The target is a DUF4351 domain-containing protein from Cyanophyceae.

Target sequence, possibly one domain of the protein: MPLLSRMEERGLQQGVERGTRQTRQSDIIRILQIRFETVPPELINAINSLEDISELQNLIVTSVTTNSLADFGQILSQNRNSDGSV

Starting minibinder sequence: MSEEVIDLLLDALELRKMLKSAIKKLYKLFKSNNSDDDDDDDDDDDGGGTQKISKKTYKKIKKILYKILKENEKEAEELLKESS

Modelled complex:
Amino acid sequence: MPLLSRMEERGLQQGVERGTRQTRQSDIIRILQIRFETVPPELINAINSLEDISELQNLIVTSVTTNSLADFGQILSQNRNSDGSV
Amino acid sequence: MSEEVIDLLLDALELRKMLKSAIKKLYKLFKSNNSDDDDDDDDDDDGGGTQKISKKTYKKIKKILYKILKENEKEAEELLKESS
């Protein structure tokens, strides 16, 4: 019984994370489209390639507060480059 | 409660904090460009000010942010039920 519960928790967590990731990606793009009307396909692809939910959640806030798509793109590039800094 | 559930709840609390901050900043961007509204609430006619973001844009983005906040709260509630 305890082992079954651990397997169920892992399966549910993975399903929630996948759905949440896709929803957050869509929400970021939507906010940018509302603010700037046109979002370059390269930026859409970069957002859709992010898998880290924490980074996506930060980008939701950034999409609201950024002054331009260029600034948003720079922040997105910084997030992707931070893995390589060490 | 498992470590995985606790980590998800902590993530949900952080997202709640970030979303509330984003909603407040969005409101400041809208408010700083607009005068007080003395007409219909649903119209884009705010009277008076120059707008950096329109009332329509503000309402659309606010709706998205509140949707995310509501989903986050619901997920946290379900995690608590699952772990009890």
């Amino acid at each position: 019984m305890p082992l079954l519960s651990r397997m169920e928790e892992r399966g549910l967590q993975q399903g929630v994370e996948r759905g949440t990731r896709q929803t957050r990606q869509s929400d970021i793009i939507r906010i940018l489209q509302i603010r700037f009307e046109t979002v370059p396909p390269e930026l859409i692809n970069a957002i859709n390639s992010l898998e880290d939910i924490s980074e996506l959640q930060n980008l939701i806030v950034t999409s609201v507060t950024t002054n331009s798509l260029a600034d948003f793109g720079q922040i997105l590039s910084q997030n992707r480059n931070s893995d390589g800094s060490v | 409660m498992s470590e995985e559930v606790i980590d998800l709840l902590l993530d949900a609390l952080e997202l709640r904090k970030m979303l509330k901050s984003a909603i407040k900043k969005l409101y400041k961007l809208f408010k700083s460009n607009n005068s007080d509204d003395d007409d219909d609430d649903d119209d884009d006619d705010d009277g008076g000010g120059t707008q950096k973001i329109s009332k329509k844009t503000y309402k659309k983005i606010k709706k998205i942010l509140y949707k995310i906040l509501k989903e986050n709260e619901k997920e946290a509630e379900e995690l608590l039920k699952e772990s009890s």

All structures and binding outcomes described here are computed predictions rather than measurements.

What does Ala22→Gly + Leu65→Tyr + Glu71→Val do to the starting binder, our first reference? In its first helix, Ala22 rests on target Val61; in its second, Leu65 lies against target Val64 and Glu71 forms a salt bridge with target Arg24. The design is predicted to bind far more weakly, and no reliable bound arrangement emerges. Glycine may loosen the helix, tyrosine may crowd a nonpolar patch, and valine cannot pair with arginine, but their effects cannot be separated.

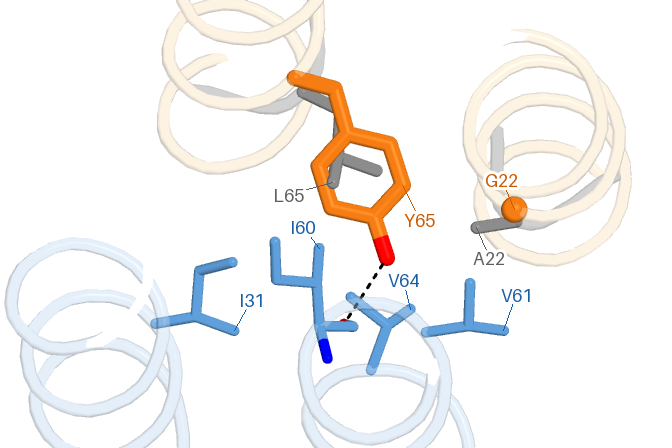
Leu65→Tyr and Ala22→Gly near target Ile31, Ile60, Val61 and Val64, with old side chains gray, new ones orange and target residues blue. Throughout, dashed lines are the polar contacts of just the one model drawn; a bond that most other predictions lack is treated as absent in the text.

How does Leu19→Met + Ile68→Tyr + Glu82→Leu compare? Leu19 and Glu82 only graze target Ile60 and Glu9, respectively, while Ile68, in the second helix, packs against target Arg24, Asp27 and Ile60. Predicted binding is reduced, so the reference stays. Met19 now presses on Ile60, and Leu82 makes no lasting contact. Tyr68 keeps Ile60, trades Arg24 for target Thr23 and hydrogen-bonds to Asp27. The larger side chains may fit less comfortably between the helices despite that new bond.

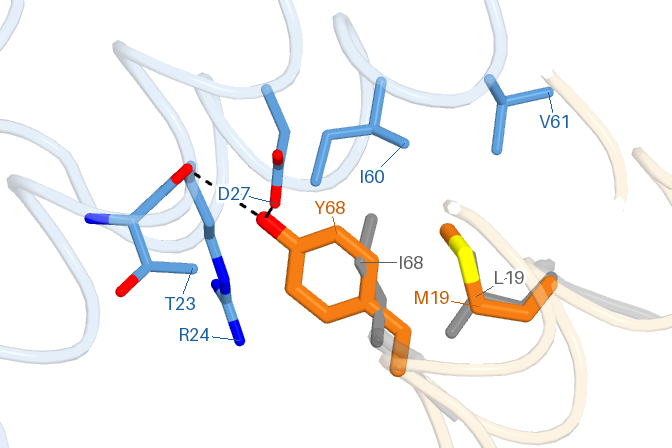
Ile68→Tyr and Leu19→Met beside target Thr23, Arg24, Asp27 and Ile60.

What comes of Glu14→His + Gln51→Pro + Ile64→Leu? Neither Glu14 in the first helix nor Gln51 in the loop holds a steady contact, whereas Ile64 in the second helix touches target Asp27, Arg30 and Ile31. The modelled interface improves, and this design becomes the reference.

His14 packs against target Ser54 and Gln57 and hydrogen-bonds to target Asn58. Pro51 meets target Asn67, and Leu64 keeps only Arg30. Elsewhere, binder Glu4, Asp11 and Leu15 gain contacts with target Gln13, Gln57 and Arg24, respectively, while binder Leu65 leaves Val64, Ile68 leaves Ile60, and Lys67 loses its salt bridge to Asp27. The binder seems to lean more on its first helix, plausibly helped by histidine's fit to a polar patch, though no substitution can be credited alone.

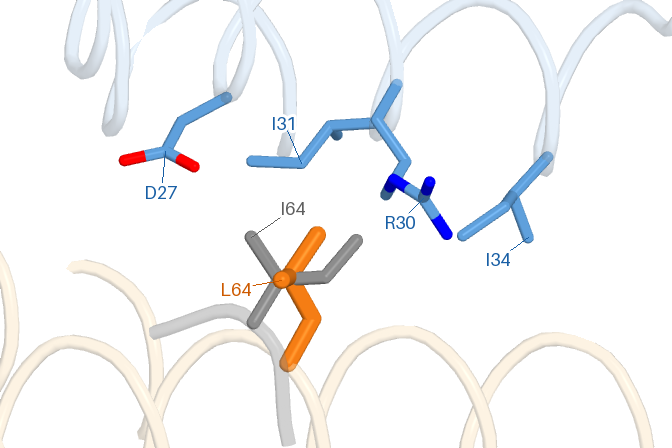
Ile64→Leu facing target Asp27, Arg30, Ile31 and Ile34.

Does Met18→Val + Ser84→Gln make a difference? Met18 stretches from the first helix across target Gln57, Asn58 and Val61; Ser84, at the chain's end, has no steady partner. Predicted binding is essentially unchanged, and neither substitution is kept. Val18 exchanges Asn58 for target Ile60, binder His14 stops packing on Ser54, and Gln84 stays free. A shorter nonpolar side chain apparently serves this spot about equally well.

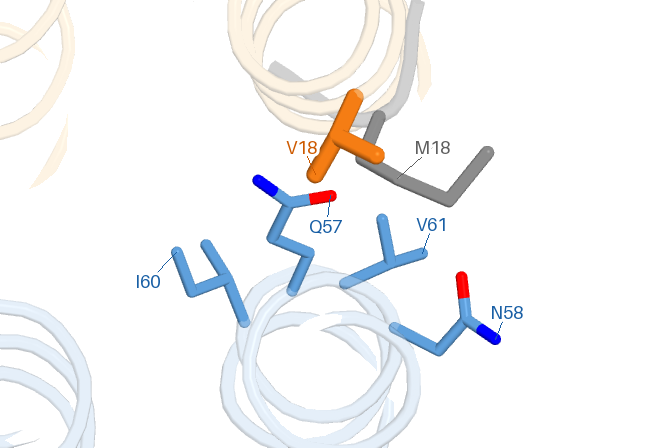
Met18→Val with target Gln57, Asn58, Ile60 and Val61.

What about Asp11→Thr alone? Asp11, in the first helix, has a backbone hydrogen bond with target Gln57. This design is predicted to bind more tightly and takes over as the reference. Thr11 keeps the same bond, so the contacts do not explain the gain. One possibility is that a neutral side chain is easier than a charged one to shield from water at the interface.

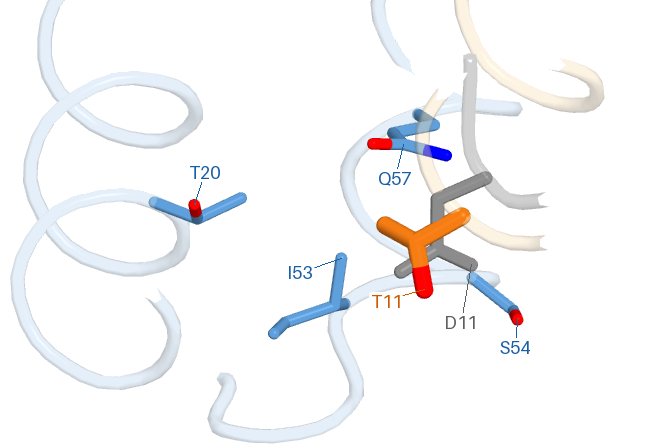
Asp11→Thr among target Thr20, Ile53, Ser54 and Gln57.

Does the neighboring Leu10→Ala matter? Leu10 is in the same helix but has no regular contact with the target. Predicted binding stays about level, and the reference retains leucine. Ala10 has no partner either, which suggests that this position contributes little to the interface.

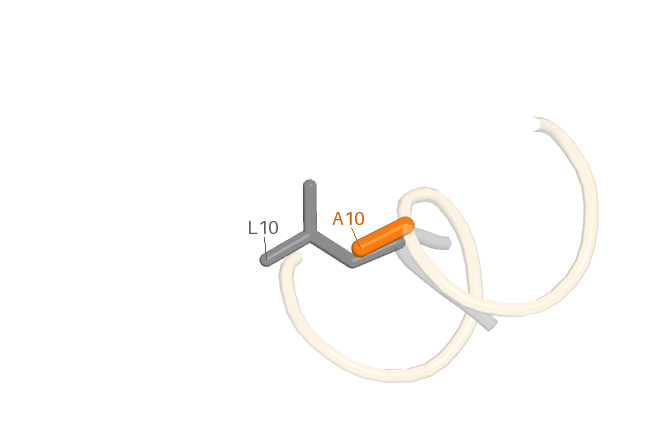
Leu10→Ala, with no target residue near enough to be drawn.

How does the binder respond to His14→Tyr + Leu64→Met? In the reference, His14 lies against target Ser54 and hydrogen-bonds to Gln57 and Asn58, while Leu64 touches target Arg30. The result is a poorer predicted binder and is set aside. Tyr14 packs on Gln57 and Asn58 but loses Ser54 and the bond to Gln57. Met64 spreads over target Asp27, Arg30 and Ile31, while binder Met18 leaves Asn58 and binder Lys25 leaves target Val61. The bigger ring may disturb the first helix's seating, although methionine could share responsibility.

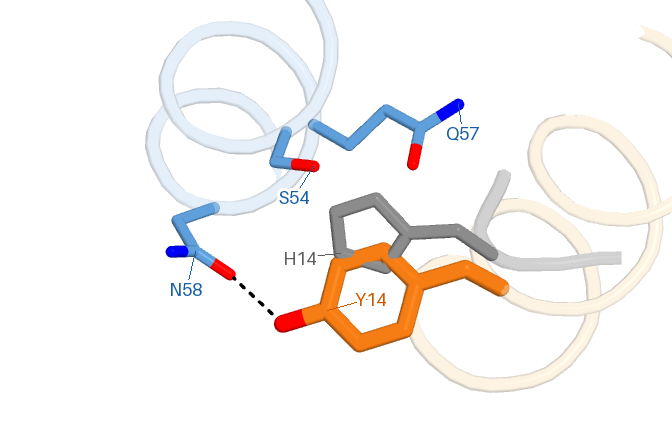
His14→Tyr next to target Ser54, Gln57 and Asn58.

What follows from Thr57→Ser + Glu82→Phe? Binder Thr57, in the second helix, leans on target Arg35, and Glu82 has no steady contact. The modelled interface is about as good as before, so the reference stands. Ser57 hydrogen-bonds to the backbone of target Ile34, perhaps making up for the lost packing, and Phe82 finds no partner.

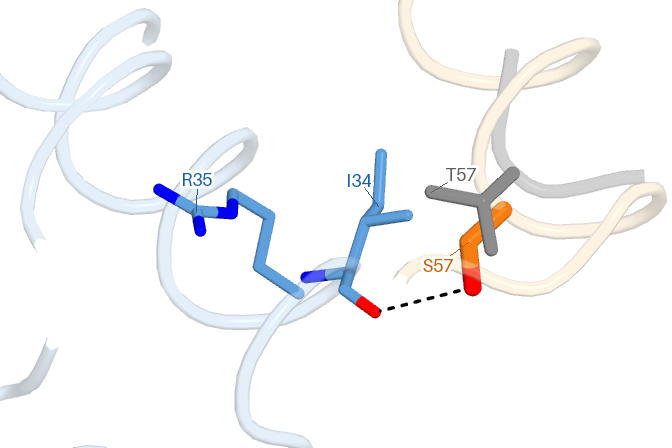
Thr57→Ser near target Ile34 and Arg35.

Where does Glu4→Ala + Leu19→Gln + Ile61→Lys lead? Glu4 touches target Gln13, Leu19 brushes target Ile60, and binder Ile61 packs from the second helix against target Ile34 and Arg35. The combination is predicted to diminish binding sharply, leaves the binder without a dependable placement, and is dropped. Lysine would bring positive charge close to Arg35, and glutamine would put a polar group beside nonpolar Ile60. Either could be costly, but neither is tested alone.

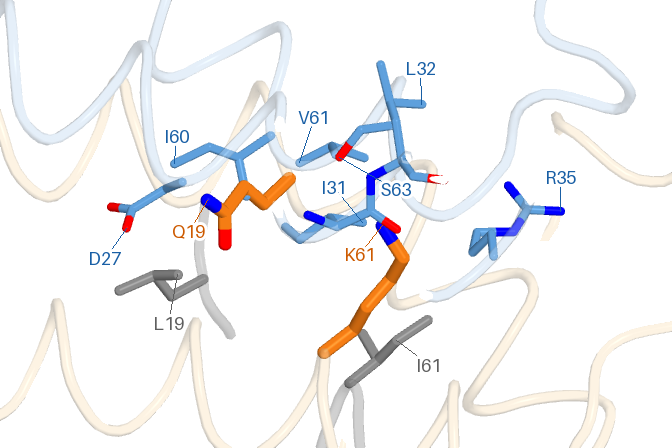
Ile61→Lys and Leu19→Gln, overlaid on the reference pose, with target Ile31, Arg35, Ile60 and Val61.

What is the effect of Leu29→Met + Pro51→Leu + Ile68→Ala? Leu29, in the first helix, just reaches target Val64; Pro51 meets target Asn67; and Ile68 now packs only on target Asp27. Predicted binding hardly moves, and nothing is carried forward. Met29 settles against Val64, Leu51 keeps Asn67, and Ala68 scarcely reaches Asp27. Small gains and losses may cancel, or these contacts may simply carry little weight.

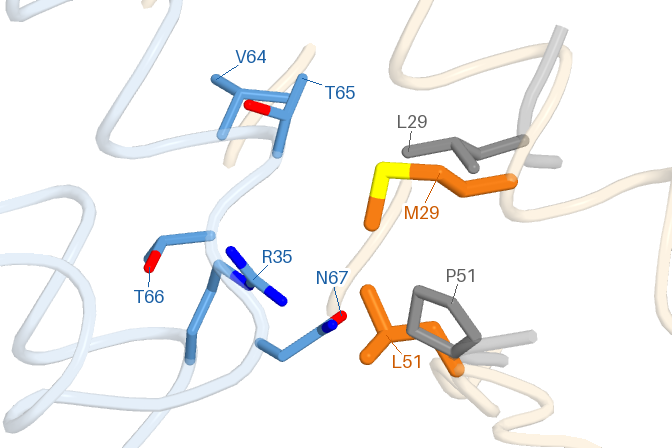
Pro51→Leu and Leu29→Met around target Val64, Thr65 and Asn67.

Does Lys60→Arg shift anything? Binder Lys60, in the second helix, lies against target Ile34. The design is predicted to bind about as tightly as the reference, which keeps lysine. Arg60 makes the same contact, probably because both residues offer a long hydrocarbon stem to the isoleucine.

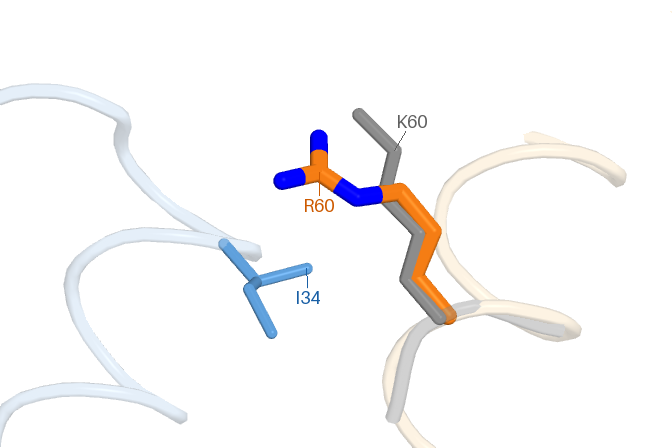
Lys60→Arg alongside target Ile34.

And Leu29→Lys? The leucine has only a glancing contact with target Val64. There is no appreciable change in predicted binding, so Leu29 remains. Lys29 hydrogen-bonds to target Asn67 but also approaches the positive charge of target Arg35, and the attraction and repulsion may offset each other.

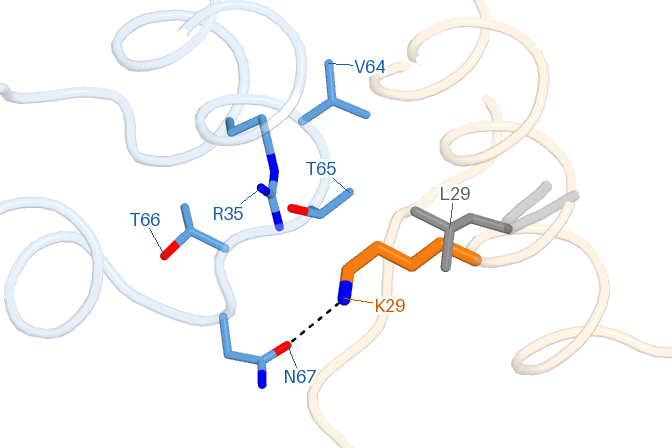
Leu29→Lys near target Arg35, Val64 and Asn67.

What happens with Met1→Ser + Glu4→Leu at the binder's amino terminus? Met1 has no settled contact, and Glu4 rests against target Gln13. The pair is predicted to boost binding, making this the new reference. Neither Ser1 nor Leu4 touches the target consistently, so the contacts offer no explanation. An effect on the start of the binder's first helix is conceivable, but the two substitutions are not tested separately.

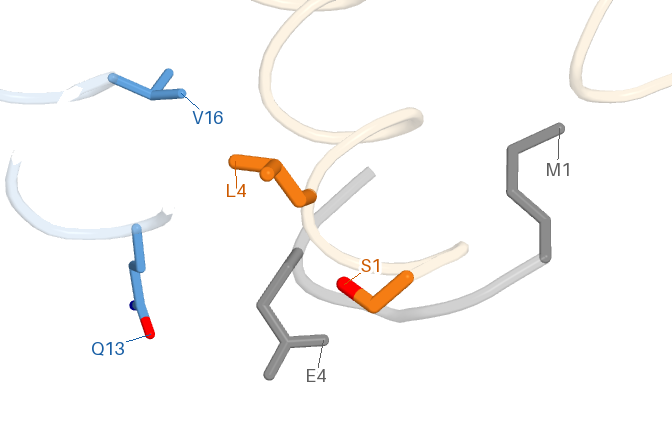
Glu4→Leu and Met1→Ser with target Gln13 and Val16.

How does Met18→Val + Ser21→Leu fare? Met18 covers target Gln57, Asn58 and Val61, and Ser21, a helical turn further on, skims Val61. Predicted binding is much the same, and the reference is retained. Val18 keeps Gln57 and Val61 but loses Asn58, while Leu21 packs against Val61. Extra nonpolar contact there seems to bring no net benefit in this pairing.

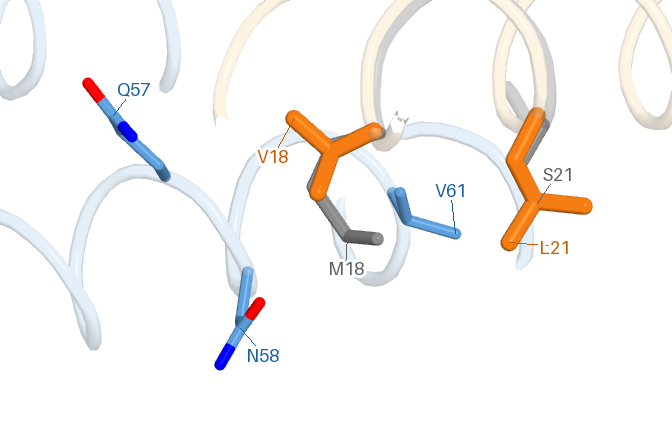
Met18→Val and Ser21→Leu facing target Gln57, Asn58 and Val61.

What do Thr11→Asp + Leu15→Met do together? Thr11 has the backbone hydrogen bond with target Gln57, and Leu15, a turn along the first helix, lies against target Arg24 and Gln57. The modelled interface deteriorates, so both are discarded. Asp11 preserves the bond, and Met15 adds target Ile60 to leucine's contacts. Since threonine outperformed aspartate when swapped alone, the returning charge is a likely cause; methionine's own effect is unknown.

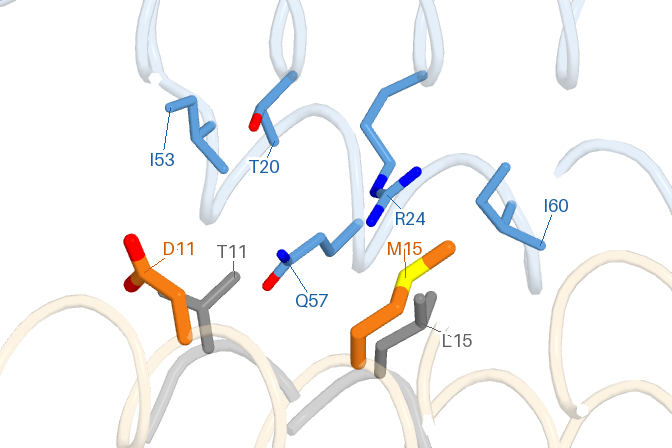
Leu15→Met and Thr11→Asp among target Thr20, Arg24, Gln57 and Ile60.

What does Leu13→Lys + Lys60→Arg + Ser83→Phe bring? Leu13 in the first helix and Ser83 at the end of the second lack steady contacts, while binder Lys60 rests on target Ile34. Predicted binding is effectively unchanged, as is the reference. Arg60 again lies on Ile34, and Lys13 and Phe83 remain unengaged, which probably explains why such different chemistry is tolerated.

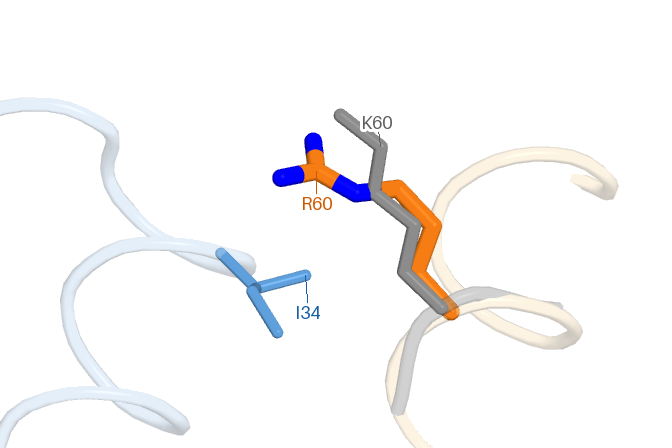
Lys60→Arg next to target Ile34.

How does His14→Gln + Leu15→Phe + Asp46→Glu turn out? In this reference, His14 hydrogen-bonds to target Ser54, Gln57 and Asn58, Leu15 packs on target Arg24 and Gln57, and Asp46 sits in the loop without a partner. The design is a much poorer predicted binder and is not kept. Gln14 holds none of histidine's contacts, Phe15 additionally reaches target Ile60, and Glu46 stays free. Binder Thr11 also loses its bond with Gln57, and Met18 leaves target Val61. Losing the histidine, wedging in a bulky phenyl ring, or both may unseat the first helix.

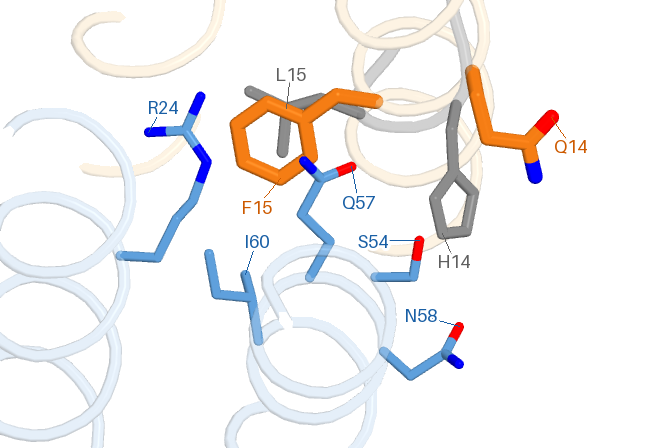
Leu15→Phe and His14→Gln with target Arg24, Ser54, Gln57, Asn58 and Ile60.

What results from Met18→Val + Leu29→Lys + Ile61→Val? Met18 spans target Gln57, Asn58 and Val61, Leu29 grazes target Val64 and Thr65, and binder Ile61 contacts target Ile34 and Arg35. Predicted binding holds roughly steady, and the reference stays. Val18 again trades Asn58 for target Ile60, and Lys29 again bonds to target Asn67 close to Arg35. The new valine at binder position 61 keeps only Ile34, suggesting that a smaller residue can suffice there if it is still nonpolar.

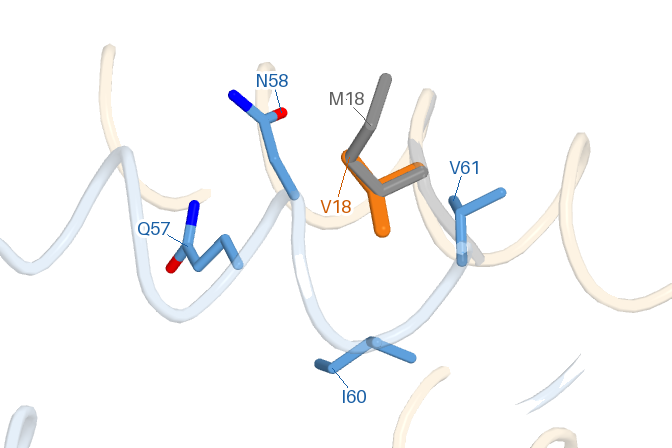
Met18→Val beside target Gln57, Asn58, Ile60 and Val61.

What happens under Leu4→Ile + Leu19→Val + Leu65→Ser? Leu4 has no steady contact, Leu19 lightly touches target Ile60, and Leu65 skims target Ile31, Ile60 and Val64. Predicted binding is greatly reduced, with no trustworthy placement on the target, so the reference is kept. Such light contacts hardly account for the size of the loss. Leu19 and Leu65 may help hold the binder's helices together over the target's nonpolar patch, a role that smaller or polar residues could fill poorly.

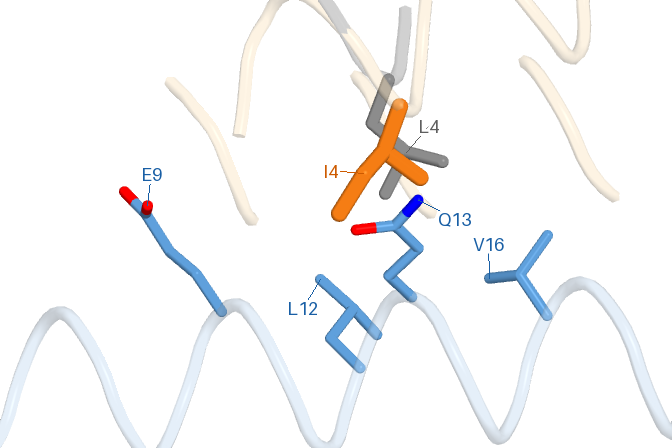
Leu4→Ile near target Glu9, Leu12, Gln13 and Val16.

The best design overall carries Met1→Ser + Glu4→Leu + Asp11→Thr + Glu14→His + Gln51→Pro + Ile64→Leu. It is predicted to bind far more tightly than the starting binder, with a confidently modelled interface.

Its sequence: SSELVIDLLLTALHLRKMLKSAIKKLYKLFKSNNSDDDDDDDDDDDGGGTPKISKKTYKKIKKLLYKILKENEKEAEELLKESS

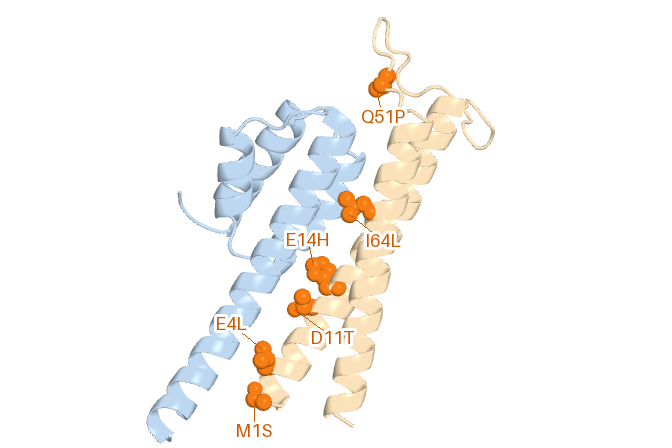
The whole final complex, with the target pale blue, the binder pale orange and side chains that differ from the start as orange spheres.

For this target, the predictions favor a first helix that matches polar and nonpolar patches in turn. At the polar patch of target Ser54, Gln57 and Asn58, they favor neutral threonine over aspartate at binder position 11, a hydrogen-bonding histidine at 14, and leucine at 15 against target Arg24 and Gln57. Binder Leu8 covers target Val16, while Met18, Ala22, Lys25 and Leu26 follow target Val61, Val64 and Thr65 with nonpolar side chains or stems; valine also serves at 18.

On the second helix, the predictions favor threonine or serine at 57, lysine or arginine at 60, and isoleucine or valine at 61, all facing target Ile34 and Arg35. Binder Leu64 and Ile68 rest on target Arg30 and Asp27. Leu19 and Leu65 are best preserved despite their light contacts, since every design replacing either is predicted to bind more weakly. Glycine at 22, lysine at 61, tyrosine or glutamine at 14, and aromatic rings at 15 or 68 also warrant caution, although all these losses come from combined substitutions. Binder positions 10, 13, 29 and 82 to 84 appear tolerant, and added contacts alone are no assurance of better predicted binding.